Mutating a nanobody against Blastocystis hominis TFIID subunit 10

The target is transcription initiation factor TFIID subunit 10 from Blastocystis hominis.

Target sequence: MQSSINPDEVRELLSNLKKITPTIPDEITKYLLQSVGCDITDESSIRLVSIAAQRYITELISKSVDYQKQRQLSESAKEKSGKSSEALLLQDLQNALHDM

Starting nanobody, numbered sequentially along the chain: EVQLVESGGGLVQPGGSLRLSCAASGRTSSIEVVGWFRQAPGKGRELVASITISTGNTYYPDSVEGRFTISRDNAKRMVYLQMNSLRAEDTAVYYCAAKARVGEYDTELYWGQGTQVTVSS

The two are predicted to dock like this:
């Protein structure tokens, strides 16, 4: 495992972060950080938090959909009288959170 | 339409192992989840393992956790169930089932014919 940090690689990473258009606008990320007492104004740091948040949300949704699909398999096999739900349920989200 | 064919069932002694195979044909690219169910005489069908085809994520009920393993080979259109440490209560007909997308908002469940697994001294 690499344990040392090359200053030139960090500088290049920070430069590349400025080129990325995150799904979560930096203004929203800055507001959220301030609301919990974190007063970071550095553009690259805010962008990194935005990208990390996007990754976390994407993973959570992906796992939730997987749980929904597995639940629907079991429900379809029982052939319940009445309704069969294609909806993403709170329990799917809760199961996904447990695995994170 | 999707067709599923199970194989690998048989007679095995307690503590033994058996590997079931499920071969899929037809519109296999539409399959989203595959599961193995079992049905003992006089009982309903029980899910024992499932796998999401796109991600490889698996689920197992407590009754088989640590003993059964579901896996996939998407290139060969195969799903496998490895059963270890078999017990008499695992005796059942094992069915492969696949839930496949047939429309933007519609899925259908397809079943195989079943394969008998008997665990006996």
């Amino acid at each position: 495992m690499q344990s040392s940090i090359n200053p030139d690689e960090v500088r290049e990473l920070l430069s590349n972060l400025k080129k990325i258009t995150p799904t979560i606008p930096d203004e929203i990320t800055k507001y959220l950080l301030q609301s919990v007492g974190c007063d970071i104004t550095d553009e690259s740091s805010i962008r990194l938090v935005s990208i990390a948040a996007q990754r976390y949300i994407t993973e959570l949704i992906s796992k939730s959909v997987d749980y929904q699909k597995q639940r629907q398999l079991s429900e379809s096999a029982k052939e319940k009288s009445g309704k069969s739900s294609e909806a993403l349920l709170l329990q799917d989200l809760q199961n996904a959170l447990h695995d994170m | 339409e999707v067709q599923l064919v199970e194989s690998g069932g048989g007679l095995v002694q307690p503590g033994g192992s058996l590997r079931l195979s499920c071969a899929a044909s037809g519109r296999t690219s539409s399959i989203e989840v595959v599961g193995w169910f079992r049905q003992a005489p006089g009982k309903g069908r029980e899910l024992v393992a499932s796998i999401t085809i796109s991600t490889g994520n698996t689920y197992y009920p407590d009754s088989v956790e640590g003993r059964f393993t579901i896996s996939r080979d998407n290139a060969k259109r195969m799903v496998y169930l490895q059963m270890n440490s078999l017990r008499a209560e695992d005796t059942a007909v094992y069915y492969c089932a696949a839930k496949a997308r047939v429309g933007e908002y519609d899925t259908e469940l397809y079943w195989g014919q079943g394969t008998q697994v008997t665990v006996s001294s």

All structures and binding outcomes here are computed predictions, and none has been checked by experiment.

Computed for V34Y with S50T: much weaker binding than the starting design. In the binder, V34 of CDR1 only grazes target L73, and S50 of CDR2 grazes target Q70 and L73. The mutant cannot be placed reliably on the target, so its contacts are unknown. Both side chains grow, and crowding within the nanobody or at its binding face is one possible cause. The starting design stays as the current lead.

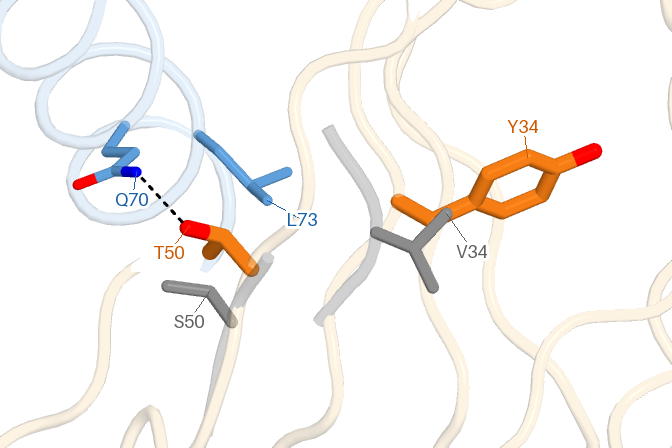
S50T and V34Y near target Q70 and L73, with old side chains in gray, new ones in orange and target residues in blue. Each close-up shows one of several predicted models, with close polar atoms joined by dashes; a bond that most other predictions lack is treated as absent in the text.

With V33D and Y59V, the binder is predicted to hold the target less firmly. Its CDR1 residue V33 rests against target K69, Q70 and L73, while Y59 in CDR2 just brushes Q70. No dependable binding arrangement emerges for this candidate. Burying a carboxylate beside a leucine would be costly, which makes V33D a reasonable suspect, but the mutations are not tested separately. Neither is kept.

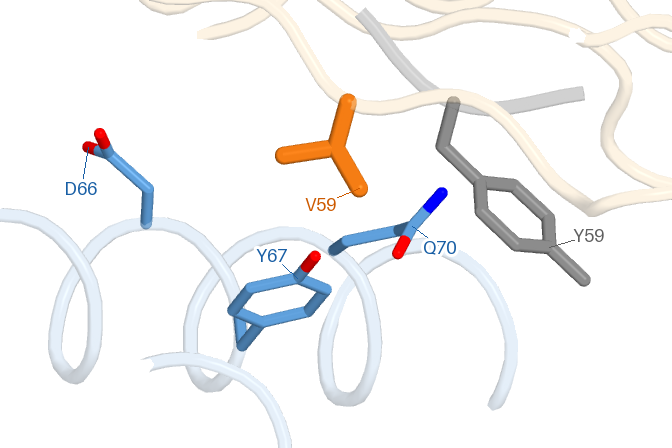
Y59V with target D66, Y67 and Q70.

Y59D with Y105F may leave the binder about as potent at binding the target as the current lead. Binder position 59 has only marginal contact with target Q70 before and after, and the same holds for CDR3 position 105 and target E86. Neither tyrosine seems to supply much at this stage, since one can become an acid and the other can lose its hydroxyl. The lead is unchanged.

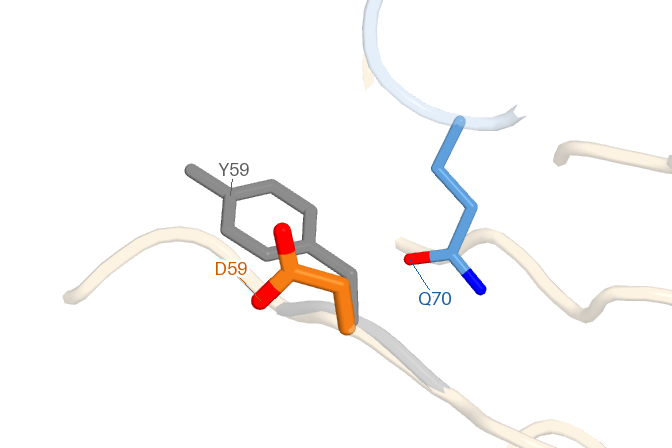
Y59D beside target Q70.

The expected effect on affinity of S50F, Y59D and Y105N together is detrimental. All three binder positions start with only faint contacts, to target Q70, L73 or E86, and the mutant has no trustworthy placement. Y59D was tolerated in the previous candidate, so suspicion falls on the other two mutations. A phenyl ring may not fit where the small S50 faces the target, though Y105N could also contribute. The candidate is dropped.

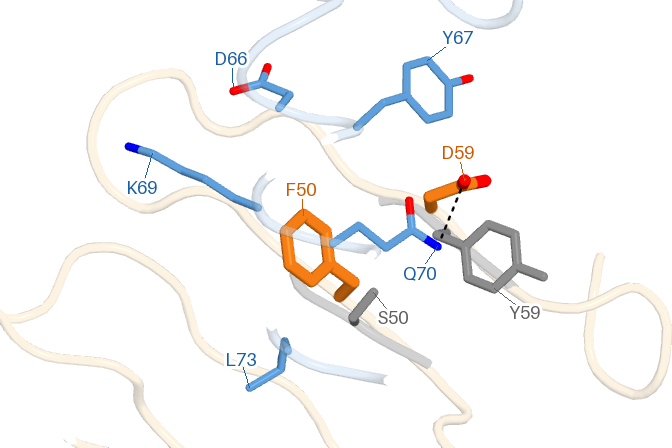
S50F and Y59D with target D66, Y67, K69, Q70 and L73.

For K99R, the calculation gives tighter binding. The binder's CDR3 lysine lies against target Q72 and L73 and hydrogen bonds to S76. Arginine keeps the Q72 contact and the S76 bond, gives up L73, and adds a salt bridge to E79 in the loop beyond the target helix. Its longer reach and several hydrogen bond donors probably let it serve helix and loop at once.

Other contacts adjust as well. Binder E32 gains a salt bridge to target K69, although it also comes near the like charge of E86. Framework residue R45 meets target A77, while binder L109 and W111 lose touch with it. K99R is carried forward in the current lead.

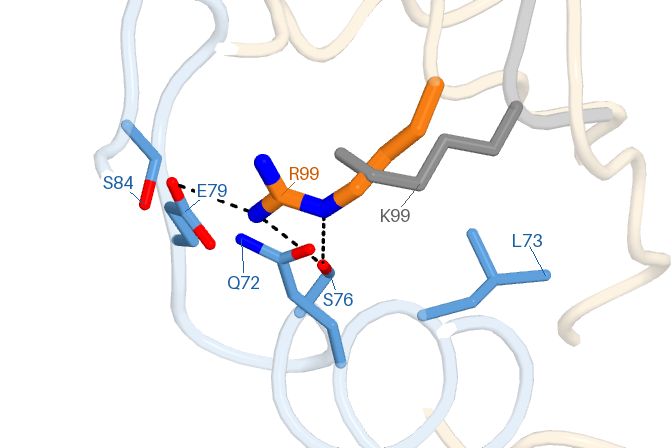
K99R with target Q72, L73, S76, E79 and S84.

With N57G and V102A, the modelled binder holds the target about as firmly as before. Glycine in CDR2 removes the hydrogen bond from N57 to target D66, and alanine in CDR3 loses the contact V102 makes with target K83. The binder shifts, bringing its T52 against target K69 and letting its R99 and T107 form a salt bridge and a hydrogen bond, respectively, with E86. Framework contacts with target S74 and A77 disappear, as does the close approach of binder E32 to E86. Gains and losses appear to cancel, and the lead stands.

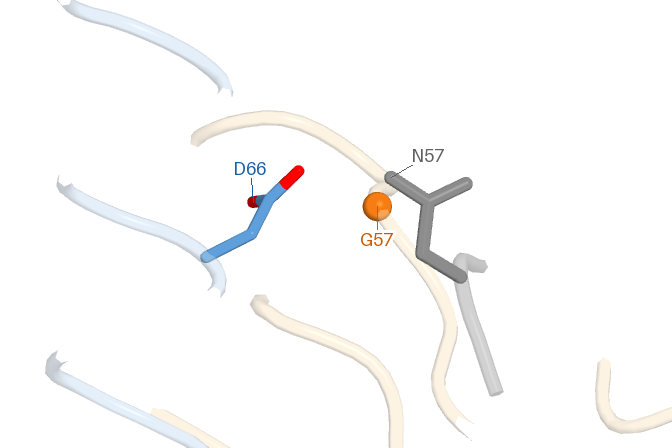
N57G beside target D66.

Y59W is predicted to make the binder less potent at binding than the current lead. The indole presses against target Q70, which the tyrosine only skims, and binder T107 gains a hydrogen bond to target Q72. However, binder S50 and T52 both lose their hydrogen bonds to Q70. In this setting, the extra ring contact may not repay the polar interactions it displaces. The mutation is not adopted here.

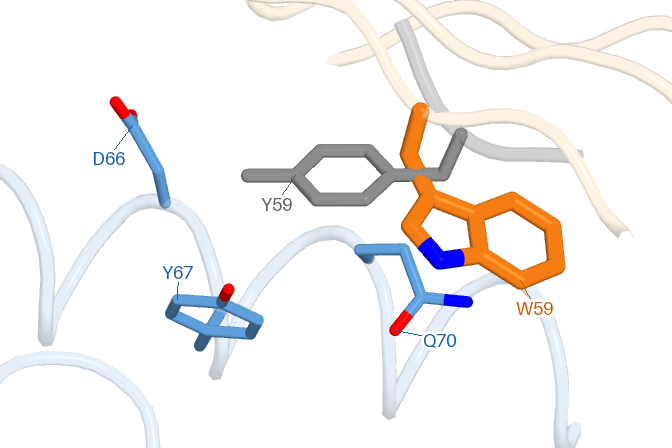
Y59W with target D66, Y67 and Q70.

The predicted effect of L109R on affinity is strongly detrimental. In the current lead, this CDR3 leucine sits against target S76 and E79, and its backbone hydrogen bonds to the backbone of G82. With arginine, no reliable complex is obtained. A positive charge near E79 might look attractive, but binder R99 already pairs with that acid, and the site may depend on the shape and nonpolar surface of leucine. L109 stays.

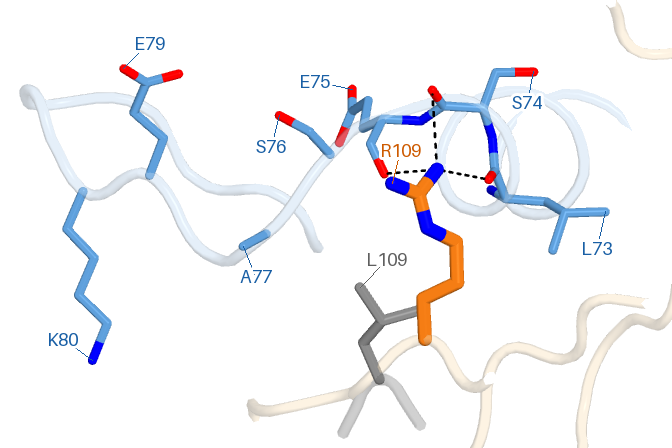
L109R with target L73, S76, A77, E79 and neighboring residues.

Y105R with L109I gives weaker computed binding. Binder position 105 loses the backbone hydrogen bond it now makes with target E86, and the arginine forms no salt bridge in return. Isoleucine at 109 retains target S76 but loses E79 and the backbone bond to G82. Farther away, binder E32 parts from target K69 and E86, and binder R45 from A77. Losing main-chain pairing at two points plausibly loosens CDR3, although the share of each mutation is unknown. Both are discarded.

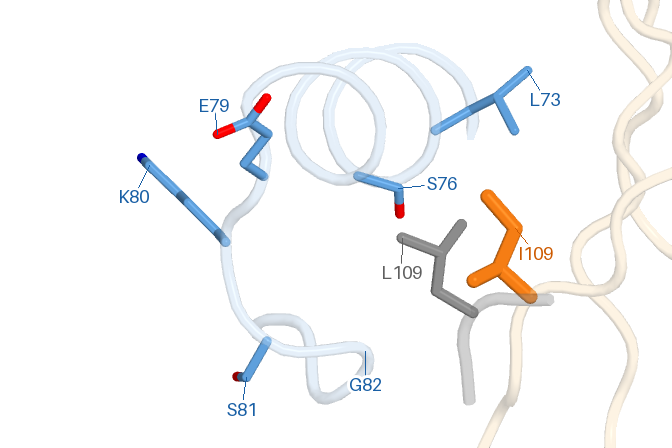
L109I with target L73, S76 and E79 through G82.

With T52I and A98S, the binder is expected to hold the target more firmly. T52 in CDR2 touches target D66 and hydrogen bonds to D66 and Q70. Isoleucine gives up both bonds and lies against D66 and K69, where it can cover the hydrocarbon portions of charged side chains. At the base of CDR3, A98 has no lasting target contact, and serine only brushes target L73. The larger contact change is at 52, but the serine could also matter by influencing the loop. The pair enters the current lead together.

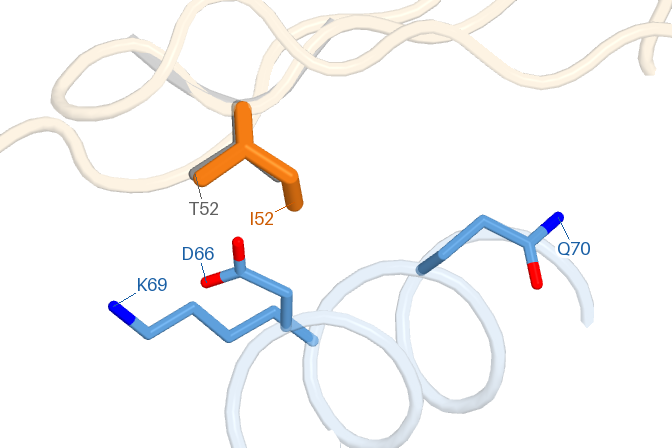
T52I with target D66, K69 and Q70.

I52L, T55R and L109W together may render the binder far less potent at binding than the current lead. They replace the binder's isoleucine against target D66 and K69, its CDR2 threonine that hydrogen bonds to D66, and the leucine that now lies along S76, E79 and S81 with backbone bonds to S81 and G82. The resulting candidate has no credible binding position. Tryptophan may be too bulky at 109, but three contact points change at once, so the cause is unresolved. None is retained.

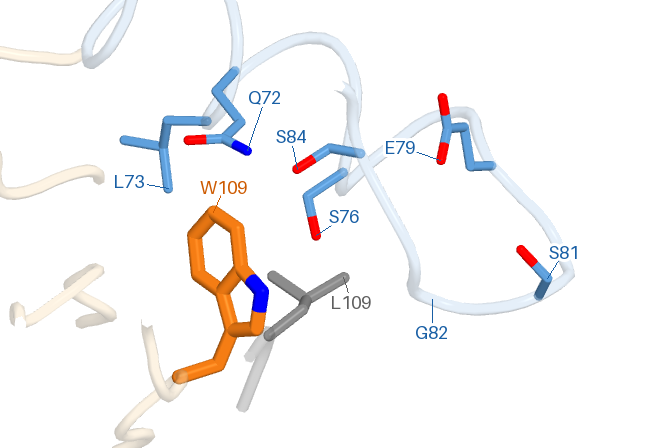
L109W with target Q72, L73, S76, E79, S81, G82 and S84.

For N57T, L109I and Y110D, the modelled effect on affinity is severely detrimental. Threonine at binder position 57 loses the hydrogen bond to target D66, and neighboring binder T55 loses its own. Isoleucine at 109 again keeps only target S76, shedding its links to E79, S81 and G82. Aspartate at 110 loses the tyrosine's slight contact with target S81, and the salt bridge from binder E32 to target K69 breaks. Both CDR2 and CDR3 thus lose anchors, which probably explains the size of the drop. The lead is unchanged.

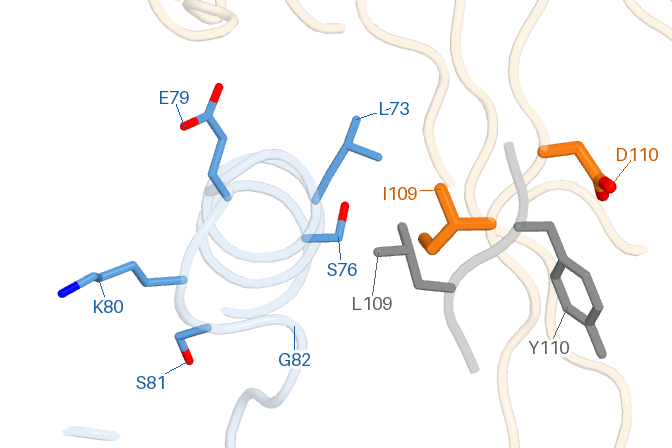
L109I and Y110D with target L73, S76 and E79 through G82.

Computed for D106T: essentially unaltered binding. The binder's CDR3 aspartate rests against target K83, whereas threonine only skims K83 and S84. Despite their opposite charges, the aspartate and lysine show no salt bridge, which may be why removing the acid costs so little. The current lead keeps D106 at this point.

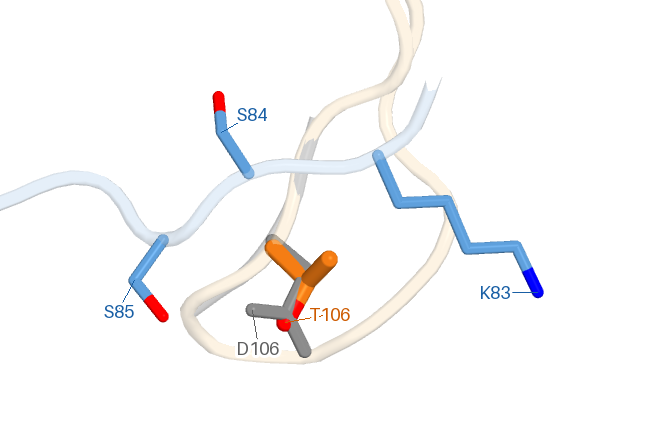
D106T with target K83, S84 and S85.

With N57R, Y59W and D106T, the binder is predicted to grip the target more firmly. Binder N57 offers a hydrogen bond to target D66. Arginine makes a salt bridge there, lies along K63 and D66, and reaches S62 with a hydrogen bond, extending the interface along the helix. W59 covers target Q70 but loses the contact that tyrosine has by now made with Y67, and T106 only grazes K83 and S84. Binder L47 gains contact with target L73, and binder T107 bonds to Q72.

N57R is the likeliest contributor, since D106T alone was neutral and Y59W alone was unfavorable, but it is not isolated. Tryptophan may also suit this background better, because position 52 no longer has a hydrogen bond to Q70 to lose. All three mutations join the current lead.

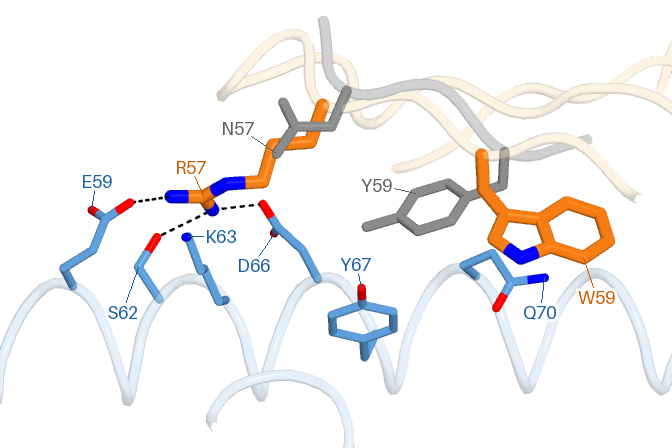
N57R and Y59W with target E59, S62, K63, D66, Y67 and Q70.

W59L with V102E is expected to leave the binder less potent at binding than the current lead. Leucine touches target Y67 as well as Q70, and binder I52 and R57 gain contacts with Q70. Glutamate at 102, however, loses the valine's contact with target K83 without forming a salt bridge. In CDR3, R99 and T107 lose hydrogen bonds to target S84 and Q72, while R99 gains the L73 contact that binder L47 loses. The CDR3 losses may outweigh the CDR2 gains, and the candidate is set aside.

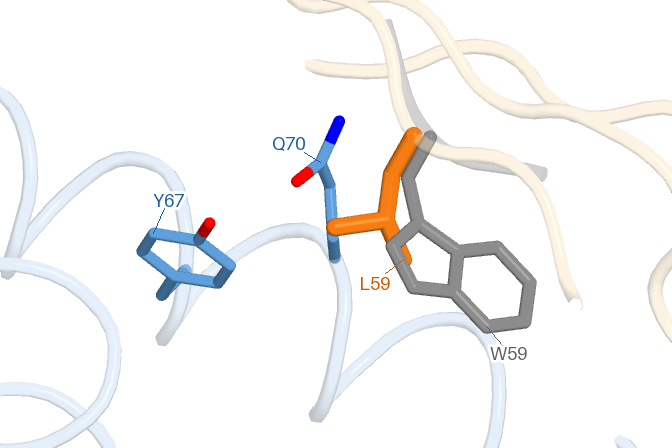
W59L with target Y67 and Q70.

No appreciable effect on affinity is expected from S50A. Serine and alanine at this binder position both make only glancing contact with target Q70 and L73, so the hydroxyl appears dispensable in this background. The current lead keeps S50.

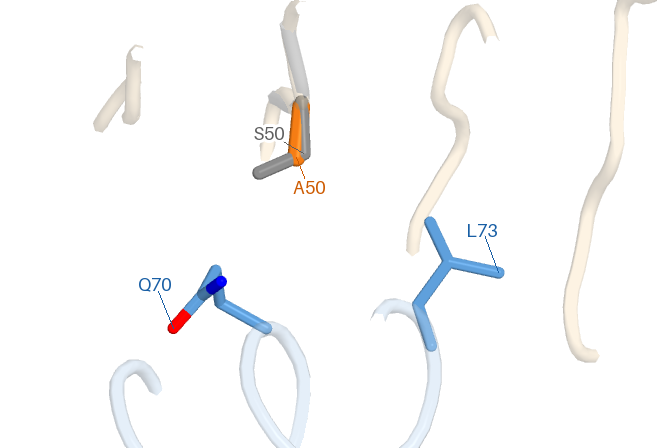
S50A with target Q70 and L73.

The best design overall carries T52I, N57R, Y59W, A98S, K99R and D106T. It is predicted to bind far better than the starting nanobody, with moderate confidence in the modelled interface.

Final sequence: EVQLVESGGGLVQPGGSLRLSCAASGRTSSIEVVGWFRQAPGKGRELVASIIISTGRTWYPDSVEGRFTISRDNAKRMVYLQMNSLRAEDTAVYYCASRARVGEYTTELYWGQGTQVTVSS

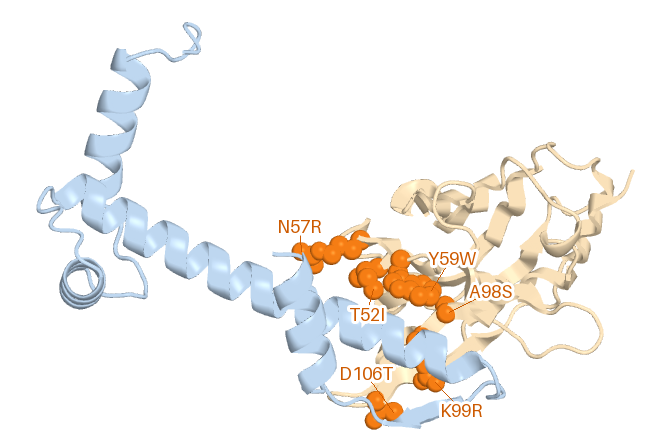
The whole final complex, with the target in pale blue, the binder in pale orange and side chains that differ from the start as orange spheres.

The predictions favor a binder that covers the target helix from S62 to A77 and pairs CDR3 with the loop and strand beyond it. Arginine suits binder position 99, where it reaches target E79, S76 and S84. It also appears to suit 57, which joins T55 in engaging target D66. Further salt bridges run from binder E32 to target K69 and from binder R101 to target E86.

Nonpolar side chains fill the space between these anchors: binder I52 against target D66 and K69, and binder V33, F37, L47 and W111 across the patch around L73 and A77. Leucine is favored at binder position 109, along with backbone hydrogen bonds from 105, 107 and 109 to target E86, S84 and G82. Position 106 tolerates threonine, and the value of tryptophan at 59 seems to depend on its neighbors.

The predictions argue most clearly against arginine at 109, and every other candidate replacing that leucine also fares worse. Evidence from combined mutations suggests keeping 50 small and avoiding an acid at 33 or a bulky ring at 34. A nearby opposite charge is not enough to justify a mutation, since neither R105 nor E102 in the binder finds a salt bridge in the models.